# Designing a nanobody against a bacterial SnoaL-like protein

An arginine at the end of a strand is the landmark of this site on the target, a bacterial SnoaL-like domain-containing protein. The starting nanobody gathers its third binding loop, CDR3, around it, while CDR1 and CDR2 meet a nearby helix. All structures and binding effects here are computed estimates, and none has been tested by experiment.

Target sequence: MTTTSPPTIDARLAALLDKQEISELLVRYMRAVDRGDVETARACYLPGATEDHGGVFTGTADDYIDSVAEALSHPKGVSSHVTTNILIELDGDRAQAESYVLAFARVRTPEGTVGDSLCGARLLDDLEKVDGRWGLRHRALRWDWNHDMERSEGWVYGLLTDPSNLVKSKKFPDDLVYRSFGENA

Starting binder: EVQLVESGGGLVQPGGSLRLSCAASGFTFKYSDMYWVRQAPGKGLEWVSEIGKWLNTTKYPDSVKGRFTISRDNAKNTLYLQMNSLRPEDTAVYYCAKYNPFTETPDDDYRGQGTLVTVSS

Computed backbone of the complex, before any changes:
Amino acid sequence: MTTTSPPTIDARLAALLDKQEISELLVRYMRAVDRGDVETARACYLPGATEDHGGVFTGTADDYIDSVAEALSHPKGVSSHVTTNILIELDGDRAQAESYVLAFARVRTPEGTVGDSLCGARLLDDLEKVDGRWGLRHRALRWDWNHDMERSEGWVYGLLTDPSNLVKSKKFPDDLVYRSFGENA
Amino acid sequence: EVQLVESGGGLVQPGGSLRLSCAASGFTFKYSDMYWVRQAPGKGLEWVSEIGKWLNTTKYPDSVKGRFTISRDNAKNTLYLQMNSLRPEDTAVYYCAKYNPFTETPDDDYRGQGTLVTVSS
């Protein structure tokens, strides 16, 4: 029954580093999506990876990224994907991850209705470590809920005294997050 | 540059049919959500159909549902609107449009020059 030894410190550290790398990959993808950094989003997938977007799209990850690239990079686009509750199971050079996503987007319908949408969803990811780097092999999205809202620009019920002074996020490559180390913004 | 060129309009009797076409260039047509709007004399733009890029899901307002059919041919970069059982109130200039949900107004969507449909005895 107890013929196996506990994992070594080195094996536990390797697992921790793998889970950290996978977690950063998942959130790097969402930053890329929200900032319109299309090639970074694409690079999170392994070559030949597939996307199952929960009834909206099924196919290669490259085709999925191509199909949304224009919308993601639009300078007036506003979205925010918050990834959390990440659970990772490792099996050598393979992994499975579950994460929750809160996905906010500002939308306008073809008939001209403007609003905001908030979706809750889960991502169920198969990952592989290839040439020492983790990447997505298959991504499956499953929808949990959605809340469509009328657009509001009250900025904390008018407590922000001049909205024109607010410094808003920008898209790739101009957003402050892409600054080099040591450079002033 | 995005270009959309509508054709197929003309004069038709009530109860008749027309098929509108929209030739698209300057963008990847198969990755774009597309729609038709119309403008009757003295009125604003009215959305009349849309078709999605992924599943070719279609939507119509009640005013045309069952009479109009939107379709697309991604190999030919062409959007279509089949209009059956036409009525005088369908008289309008019809525009093909490329949808971007992140713009603030439909006026920011690319549209063609339009094609006139007149339904009259």
């Amino acid at each position: 029954m107890t013929t196996t030894s506990p994992p070594t410190i080195d094996a536990r550290l390797a697992a921790l580093l793998d889970k950290q790398e996978i977690s950063e990959l998942l959130v790097r993808y969402m930053r890329a999506v929200d900032r319109g950094d299309v090639e970074t989003a694409r690079a999170c997938y392994l070559p030949g990876a597939t996307e199952d977007h929960g009834g909206v799209f099924t196919g290669t990850a490259d085709d999925y990224i191509d199909s949304v690239a224009e919308a993601l990079s639009h300078p007036k686009g506003v979205s925010s994907h918050v990834t959390t509750n990440i659970l990772i199971e490792l099996d050598g050079d393979r992994a499975q991850a579950e994460s929750y996503v809160l996905a906010f987007a500002r939308v306008r319908t073809p008939e001209g209705t403007v609003g905001d949408s908030l979706c809750g969803a889960r991502l169920l990811d198969d990952l592989e470590k290839v040439d020492g780097r983790w990447g997505l092999r298959h991504r499956a999205l499953r929808w949990d809920w959605n809340h469509d809202m009328e657009r509001s620009e009250g900025w904390v019920y008018g407590l922000l005294t001049d909205p024109s002074n607010l410094v808003k996020s920008k898209k790739f490559p101009d957003d402050l997050v892409y600054r080099s180390f040591g450079e002033n913004a | 540059e995005v270009q959309l060129v509508e054709s197929g309009g003309g004069l038709v009797q009530p109860g008749g049919s027309l098929r509108l076409s929209c030739a698209a260039s300057g963008f990847t047509f198969k990755y774009s959500d597309m729609y038709w709007v119309r403008q009757a004399p003295g009125k604003g733009l009215e959305w009349v159909s849309e078709i999605g890029k992924w599943l070719n899901t279609t939507k119509y307002p009640d005013s045309v549902k069952g009479r109009f059919t939107i379709s697309r041919d991604n190999a030919k970069n062409t959007l279509y609107l089949q209009m059956n059982s036409l009525r005088p109130e369908d008289t309008a200039v019809y525009y093909c449009a490329k949808y971007n949900p992140f713009t603030e107004t439909p006026d920011d969507d690319y549209r063609g020059q339009g094609t006139l449909v007149t339904v009259s005895s």

Numbering is sequential along each chain, with no antibody scheme. Every mutation is in the binder, and each design is made from and compared with the running best, initially the starting binder.

## The helix face and the Arg108 strand

Problem: What follows from glutamine in place of Tyr31 in CDR1 and serine in place of Asn100 in CDR3?

Solution: The pair is expected to hurt and is dropped. Gln31 still rests against target Asp66 and Ser67, and Ser100 keeps the backbone hydrogen bond to target Arg108, so the contacts do not explain the setback.

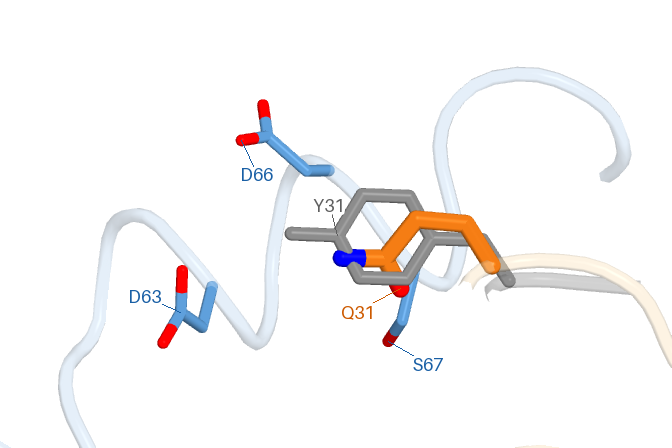
Glutamine (orange) in place of Tyr31 (gray), with target Asp63, Asp66 and Ser67 in blue. Only one of the repeated predictions is pictured each time, with dashes for its possible hydrogen bonds; the text goes by what most predictions agree on, which may be fewer bonds.

Problem: What about glutamate in place of Ser32 in CDR1 and glutamine in place of Thr105 in CDR3?

Solution: These are expected to hurt badly, and the starting binder stays. Ser32 has no steady partner and Thr105 only grazes target Arg108. The mutant cannot be placed reliably on the target, leaving the cause unclear.

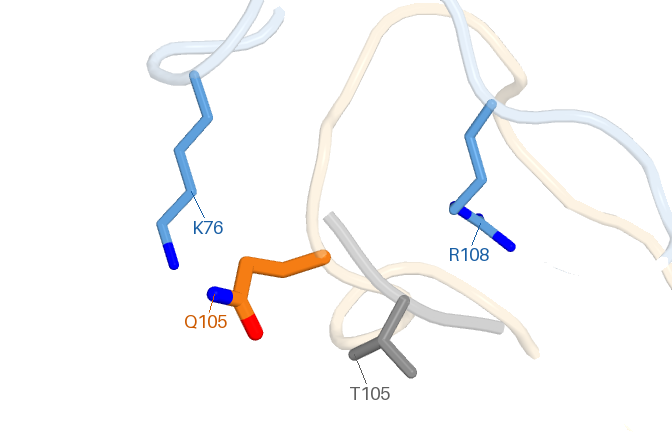
Glutamine in place of Thr105, with target Lys76 and Arg108.

Problem: How does a design fare with threonine in place of Glu50 in CDR2, valine in place of Thr103 and aspartate in place of Thr105?

Solution: The combination is expected to help and becomes the running best. Thr50 still touches target Pro110 but brings no negative charge near target Glu111, probably easing repulsion. Val103 lies against target His74 and hydrogen-bonds through its backbone to target Arg108, the threonine's former partner. Position 105 still only brushes that arginine. No single mutation can take the credit.

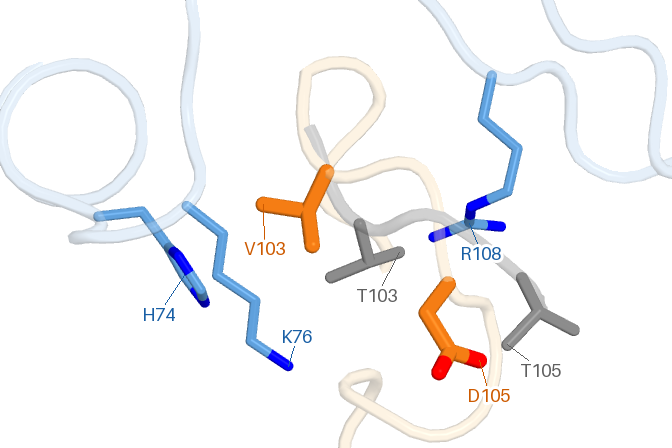
Valine in place of Thr103 and aspartate in place of Thr105, with target His74, Lys76 and Arg108.

## The nonpolar strand patch and its charged rim

Problem: What happens in CDR3 with aspartate in place of Phe102, glutamine in place of Pro106 and glutamate in place of Asp108?

Solution: This set is expected to hurt greatly and is discarded. Phe102 covers target Ala105 and Val107, whereas aspartate leaves them, plausibly because burying a charge there is costly. Position 106 shifts from target Arg108 to Gly112, and Glu108 lacks the aspartate's salt bridge to target Lys76.

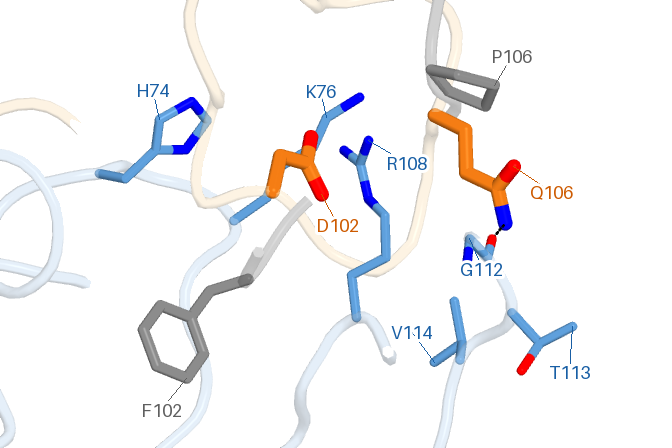
Aspartate in place of Phe102 and glutamine in place of Pro106, the old binder overlaid on the new pose, with target His74, Lys76, Arg108 and Gly112.

Problem: What comes of methionine in place of Glu104 and tryptophan in place of Pro106?

Solution: Together they are expected to hurt, so neither is kept. Met104 touches target Val107 and Val114 but cannot replace the salt bridge to target Arg151. Trp106 adds target Gly112, while binder Trp54 loses several helix contacts. The added nonpolar bulk seems poor compensation.

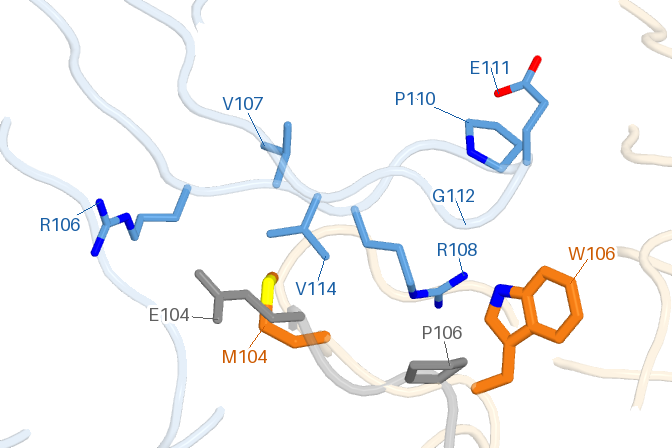
Methionine in place of Glu104 and tryptophan in place of Pro106, with target Val107, Arg108, Gly112 and Val114.

Problem: Suppose CDR3 carries glutamate in place of Lys98 and glycine in place of Asp108?

Solution: That is expected to hurt, and the running best stands. Salt bridges to target Glu70 and Lys76 disappear, and Glu98 likely repels the former. Binder Asp105 takes over the bridge to target Lys76, apparently without making up the loss.

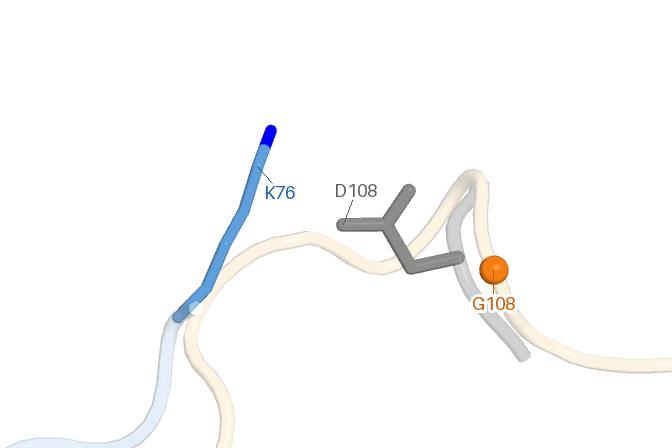
Glycine in place of Asp108, with target Lys76.

## The helix and the Pro110 loop

Problem: What is the effect of phenylalanine in place of Trp54 in CDR2, with glycine in place of Tyr99 and tyrosine in place of Phe102 in CDR3?

Solution: The trio is expected to hurt and is set aside. Phe54, smaller and without a ring NH, loses target Tyr64, Val68 and the hydrogen bond to Ser67. Gly99 gives up the tyrosine's contacts with target Arg108 through Pro110. Tyr102 keeps target Ala105 and Val107, making the other two likelier causes.

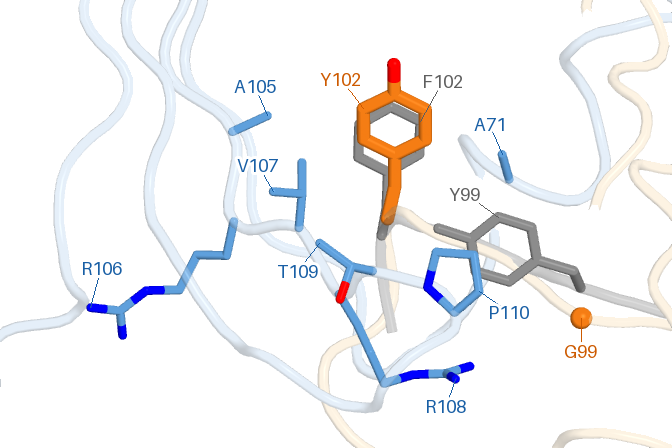
Tyrosine in place of Phe102 and glycine in place of Tyr99, with target Ala105, Val107, Arg108 and Pro110.

Problem: How about asparagine in place of Tyr31 and glycine in place of Asn56 in CDR2?

Solution: They are expected to help, and both join the running best. Tyr31 hydrogen-bonds to target Asp63, whereas the shorter Asn31 bonds to the backbone of target Asp66 and still touches Ser67. Position 56 has no steady partner either way, but binder Leu55 regains target Val56, perhaps because glycine lets the loop settle.

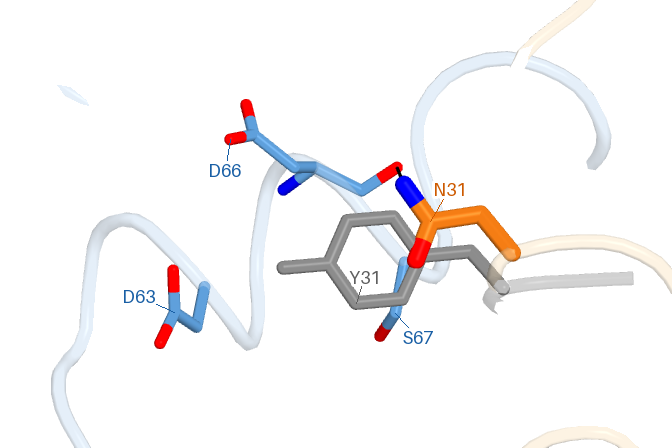
Asparagine in place of Tyr31, with target Asp63, Asp66 and Ser67.

Problem: What results from tyrosine in place of Asn31, phenylalanine in place of Trp54 and histidine in place of Tyr99?

Solution: Expected to hurt severely, these mutations are dropped. His99 preserves the tyrosine's contacts, which suggests trouble elsewhere. Tyr31 trades the backbone bond at target Asp66 for a bond to Asp63, Phe54 again loses target Tyr64, Val68 and the Ser67 bond, and binder Leu55 leaves target Val56.

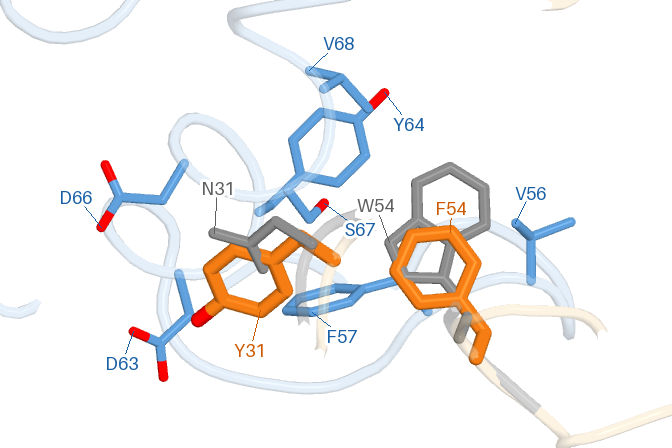
Phenylalanine in place of Trp54 and tyrosine in place of Asn31, with target Asp63, Tyr64, Ser67 and Val68.

## Around His74 and Val56

Problem: What do threonine in place of Asn31, aspartate in place of Pro101 and alanine in place of Pro106 do?

Solution: They are expected to hurt a great deal and go no further. Thr31 lacks the bond to target Asp66, and Ala106 loses target Arg108. Asp101 retains the backbone pairing with that arginine, but removing two rigid prolines may loosen CDR3.

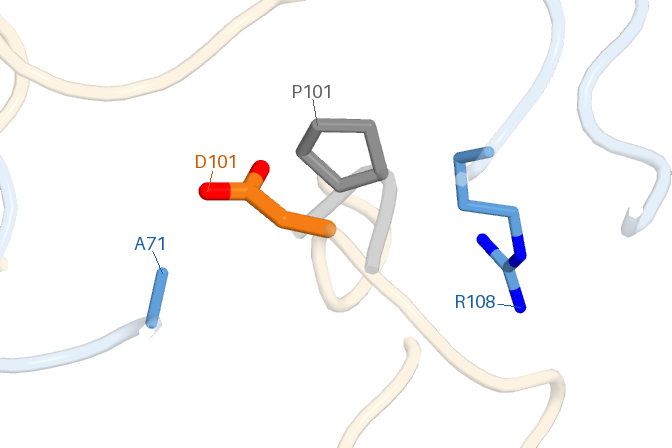
Aspartate in place of Pro101, with target Ala71 and Arg108.

Problem: What if the binder has glutamate in place of Thr50, isoleucine in place of Leu55 and aspartate in place of Phe102?

Solution: This is expected to hurt sharply, leaving the running best unchanged. Ile55 keeps target Val56, but Glu50 again puts negative charge beside target Glu111. Asp102 abandons target Ala105 and Val107 for a backbone bond to target His74, probably a poor trade for nonpolar packing.

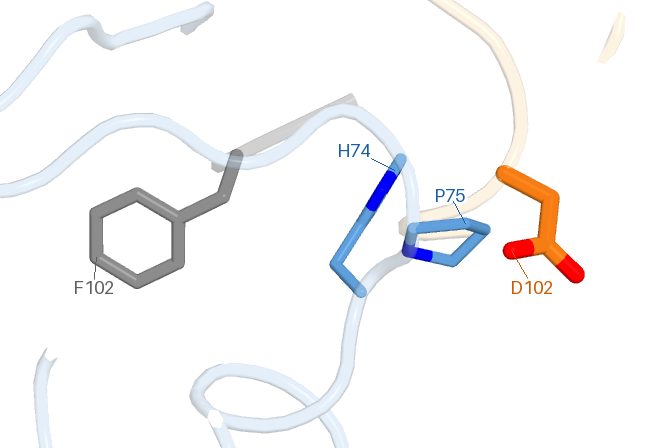
Aspartate in place of Phe102, the old binder overlaid on the new pose, with target His74 and Pro75.

Problem: How do phenylalanine in place of Trp54, glycine in place of Leu55 and isoleucine in place of Pro101 fare?

Solution: The three are expected to hurt as a group, and none is retained. Phe54 reaches target Val68 this time but still lacks Tyr64 and the Ser67 bond, while Gly55 has no side chain for target Val56. Ile101 keeps the backbone pairing with target Arg108, so thinner CDR2 packing is a plausible cause.

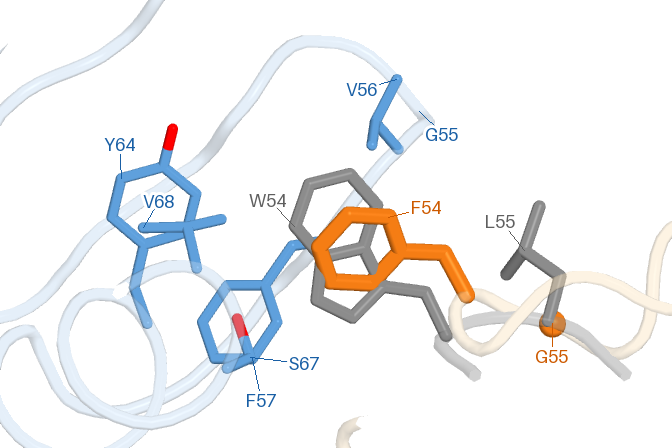
Phenylalanine in place of Trp54 and glycine in place of Leu55, with target Val56, Phe57, Tyr64 and Ser67.

Problem: What follows from arginine in place of Asn31 and phenylalanine in place of Tyr35 in CDR1, plus tryptophan in place of Asn100?

Solution: The mutations are expected to hurt heavily and are rejected. Arg31 swaps the backbone bond at target Asp66 for a salt bridge, Phe35 loses a faint contact with target Arg108, and Trp100 meets target Glu70, His74 and Arg108 instead of Ala71. Binder Thr50 and Leu55 lose their packing, so the larger side chains may disturb the fit.

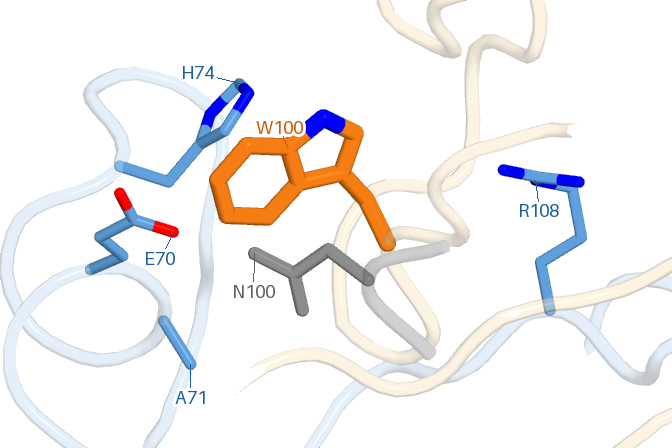
Tryptophan in place of Asn100, with target Glu70, Ala71, His74 and Arg108.

## The target's arginines

Problem: What about phenylalanine in place of Leu55, arginine in place of Glu104 and glutamate in place of Asp108?

Solution: This set is expected to hurt by a wide margin and is not adopted. Phe55 adds target Gly55 and Phe57, and Glu108 keeps the bridge to target Lys76. Arg104 pairs with target Asp116 but sits near target Arg106 and Arg151, the glutamate's former partner, where repulsion may outweigh the gains.

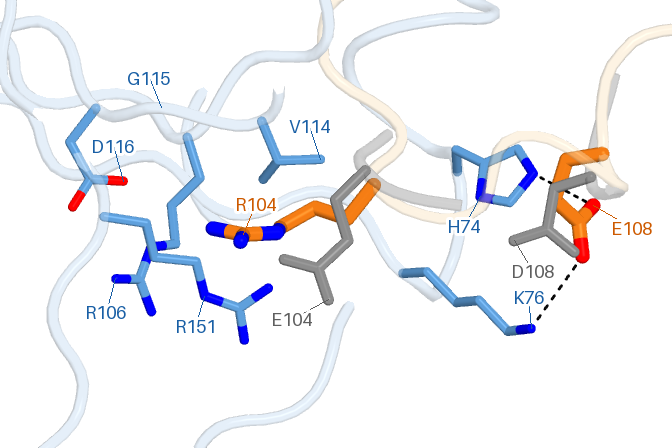
Arginine in place of Glu104 and glutamate in place of Asp108, with target Lys76, Arg106, Asp116 and Arg151.

Problem: What happens with lysine in place of Thr28 in CDR1, aspartate in place of Thr57 in CDR2 and arginine in place of Tyr99?

Solution: Jointly they are expected to help, giving a new running best. Positions 28 and 57 have no steady target contact before or after. Arg99 exchanges the tyrosine's contacts along target Arg108 through Pro110 for a hydrogen bond to that proline's backbone. It also brings positive charge near target Arg108, so the contacts do not fully explain the gain.

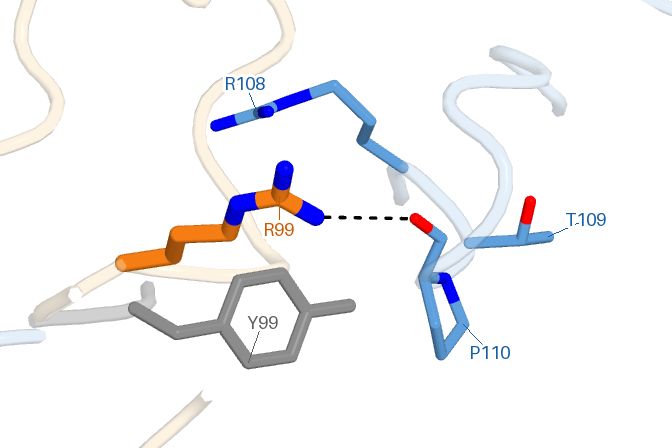
Arginine in place of Tyr99, with target Arg108, Thr109 and Pro110.

Problem: What comes of alanine in place of Thr50, tyrosine in place of Arg99 and threonine in place of Val103?

Solution: They are expected to hurt, and the running best holds. Ala50 and Tyr99 both lean on target Pro110, but the bond to its backbone is gone. Thr103 keeps target His74 while losing Lys76 and the backbone bond to Arg108. The missing hydrogen bonds may matter more than the new packing.

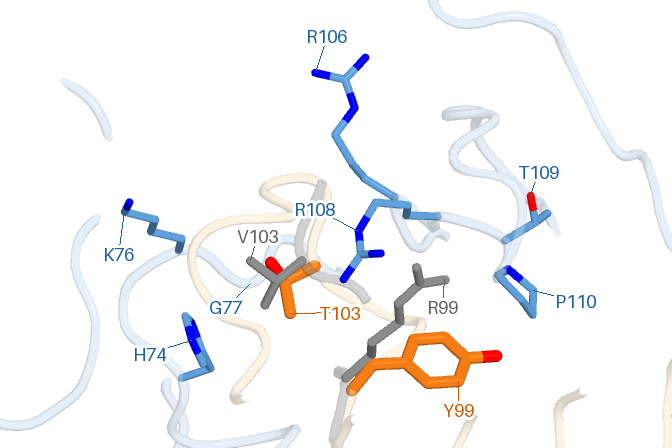
Threonine in place of Val103 and tyrosine in place of Arg99, with target His74, Lys76, Arg108 and Pro110.

## The whole interface

The best design overall carries Lys28, Asn31, Thr50, Gly56, Asp57, Arg99, Val103 and Asp105. It is predicted to bind far better than the start, with a confidently modelled interface.

Final binder: EVQLVESGGGLVQPGGSLRLSCAASGFKFKNSDMYWVRQAPGKGLEWVSTIGKWLGDTKYPDSVKGRFTISRDNAKNTLYLQMNSLRPEDTAVYYCAKRNPFVEDPDDDYRGQGTLVTVSS

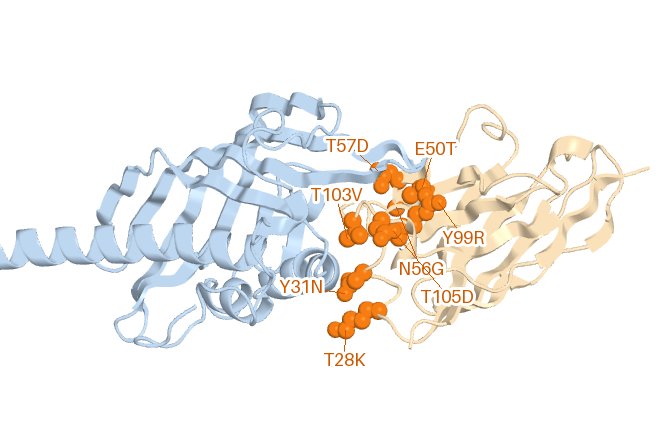
The final complex, target pale blue and binder pale orange, with side chains that differ from the start as orange spheres.

Because the mutations come in groups, preferences at single positions are inferences. The predictions favor two aromatic anchors: binder Trp54 against target Val56, Phe57 and the helix, and Phe102 on target Ala105 and Val107, supported by the binder's nonpolar Leu55 and Val103. They also favor side chains that hydrogen-bond to the target backbone, as binder Asn31 and Arg99 do.

Around these, the favored charges mostly complement the target: binder Lys98 for target Glu70, binder Glu104 for target Arg151, binder Asp105 and Asp108 for target Lys76, and binder Asp109, never varied, for target Arg108. In the binder, the predictions argue against glutamate at 50, aspartate at 102, a smaller ring at 54, reversed charges at 98 or 104, and replacing the prolines at 101 and 106.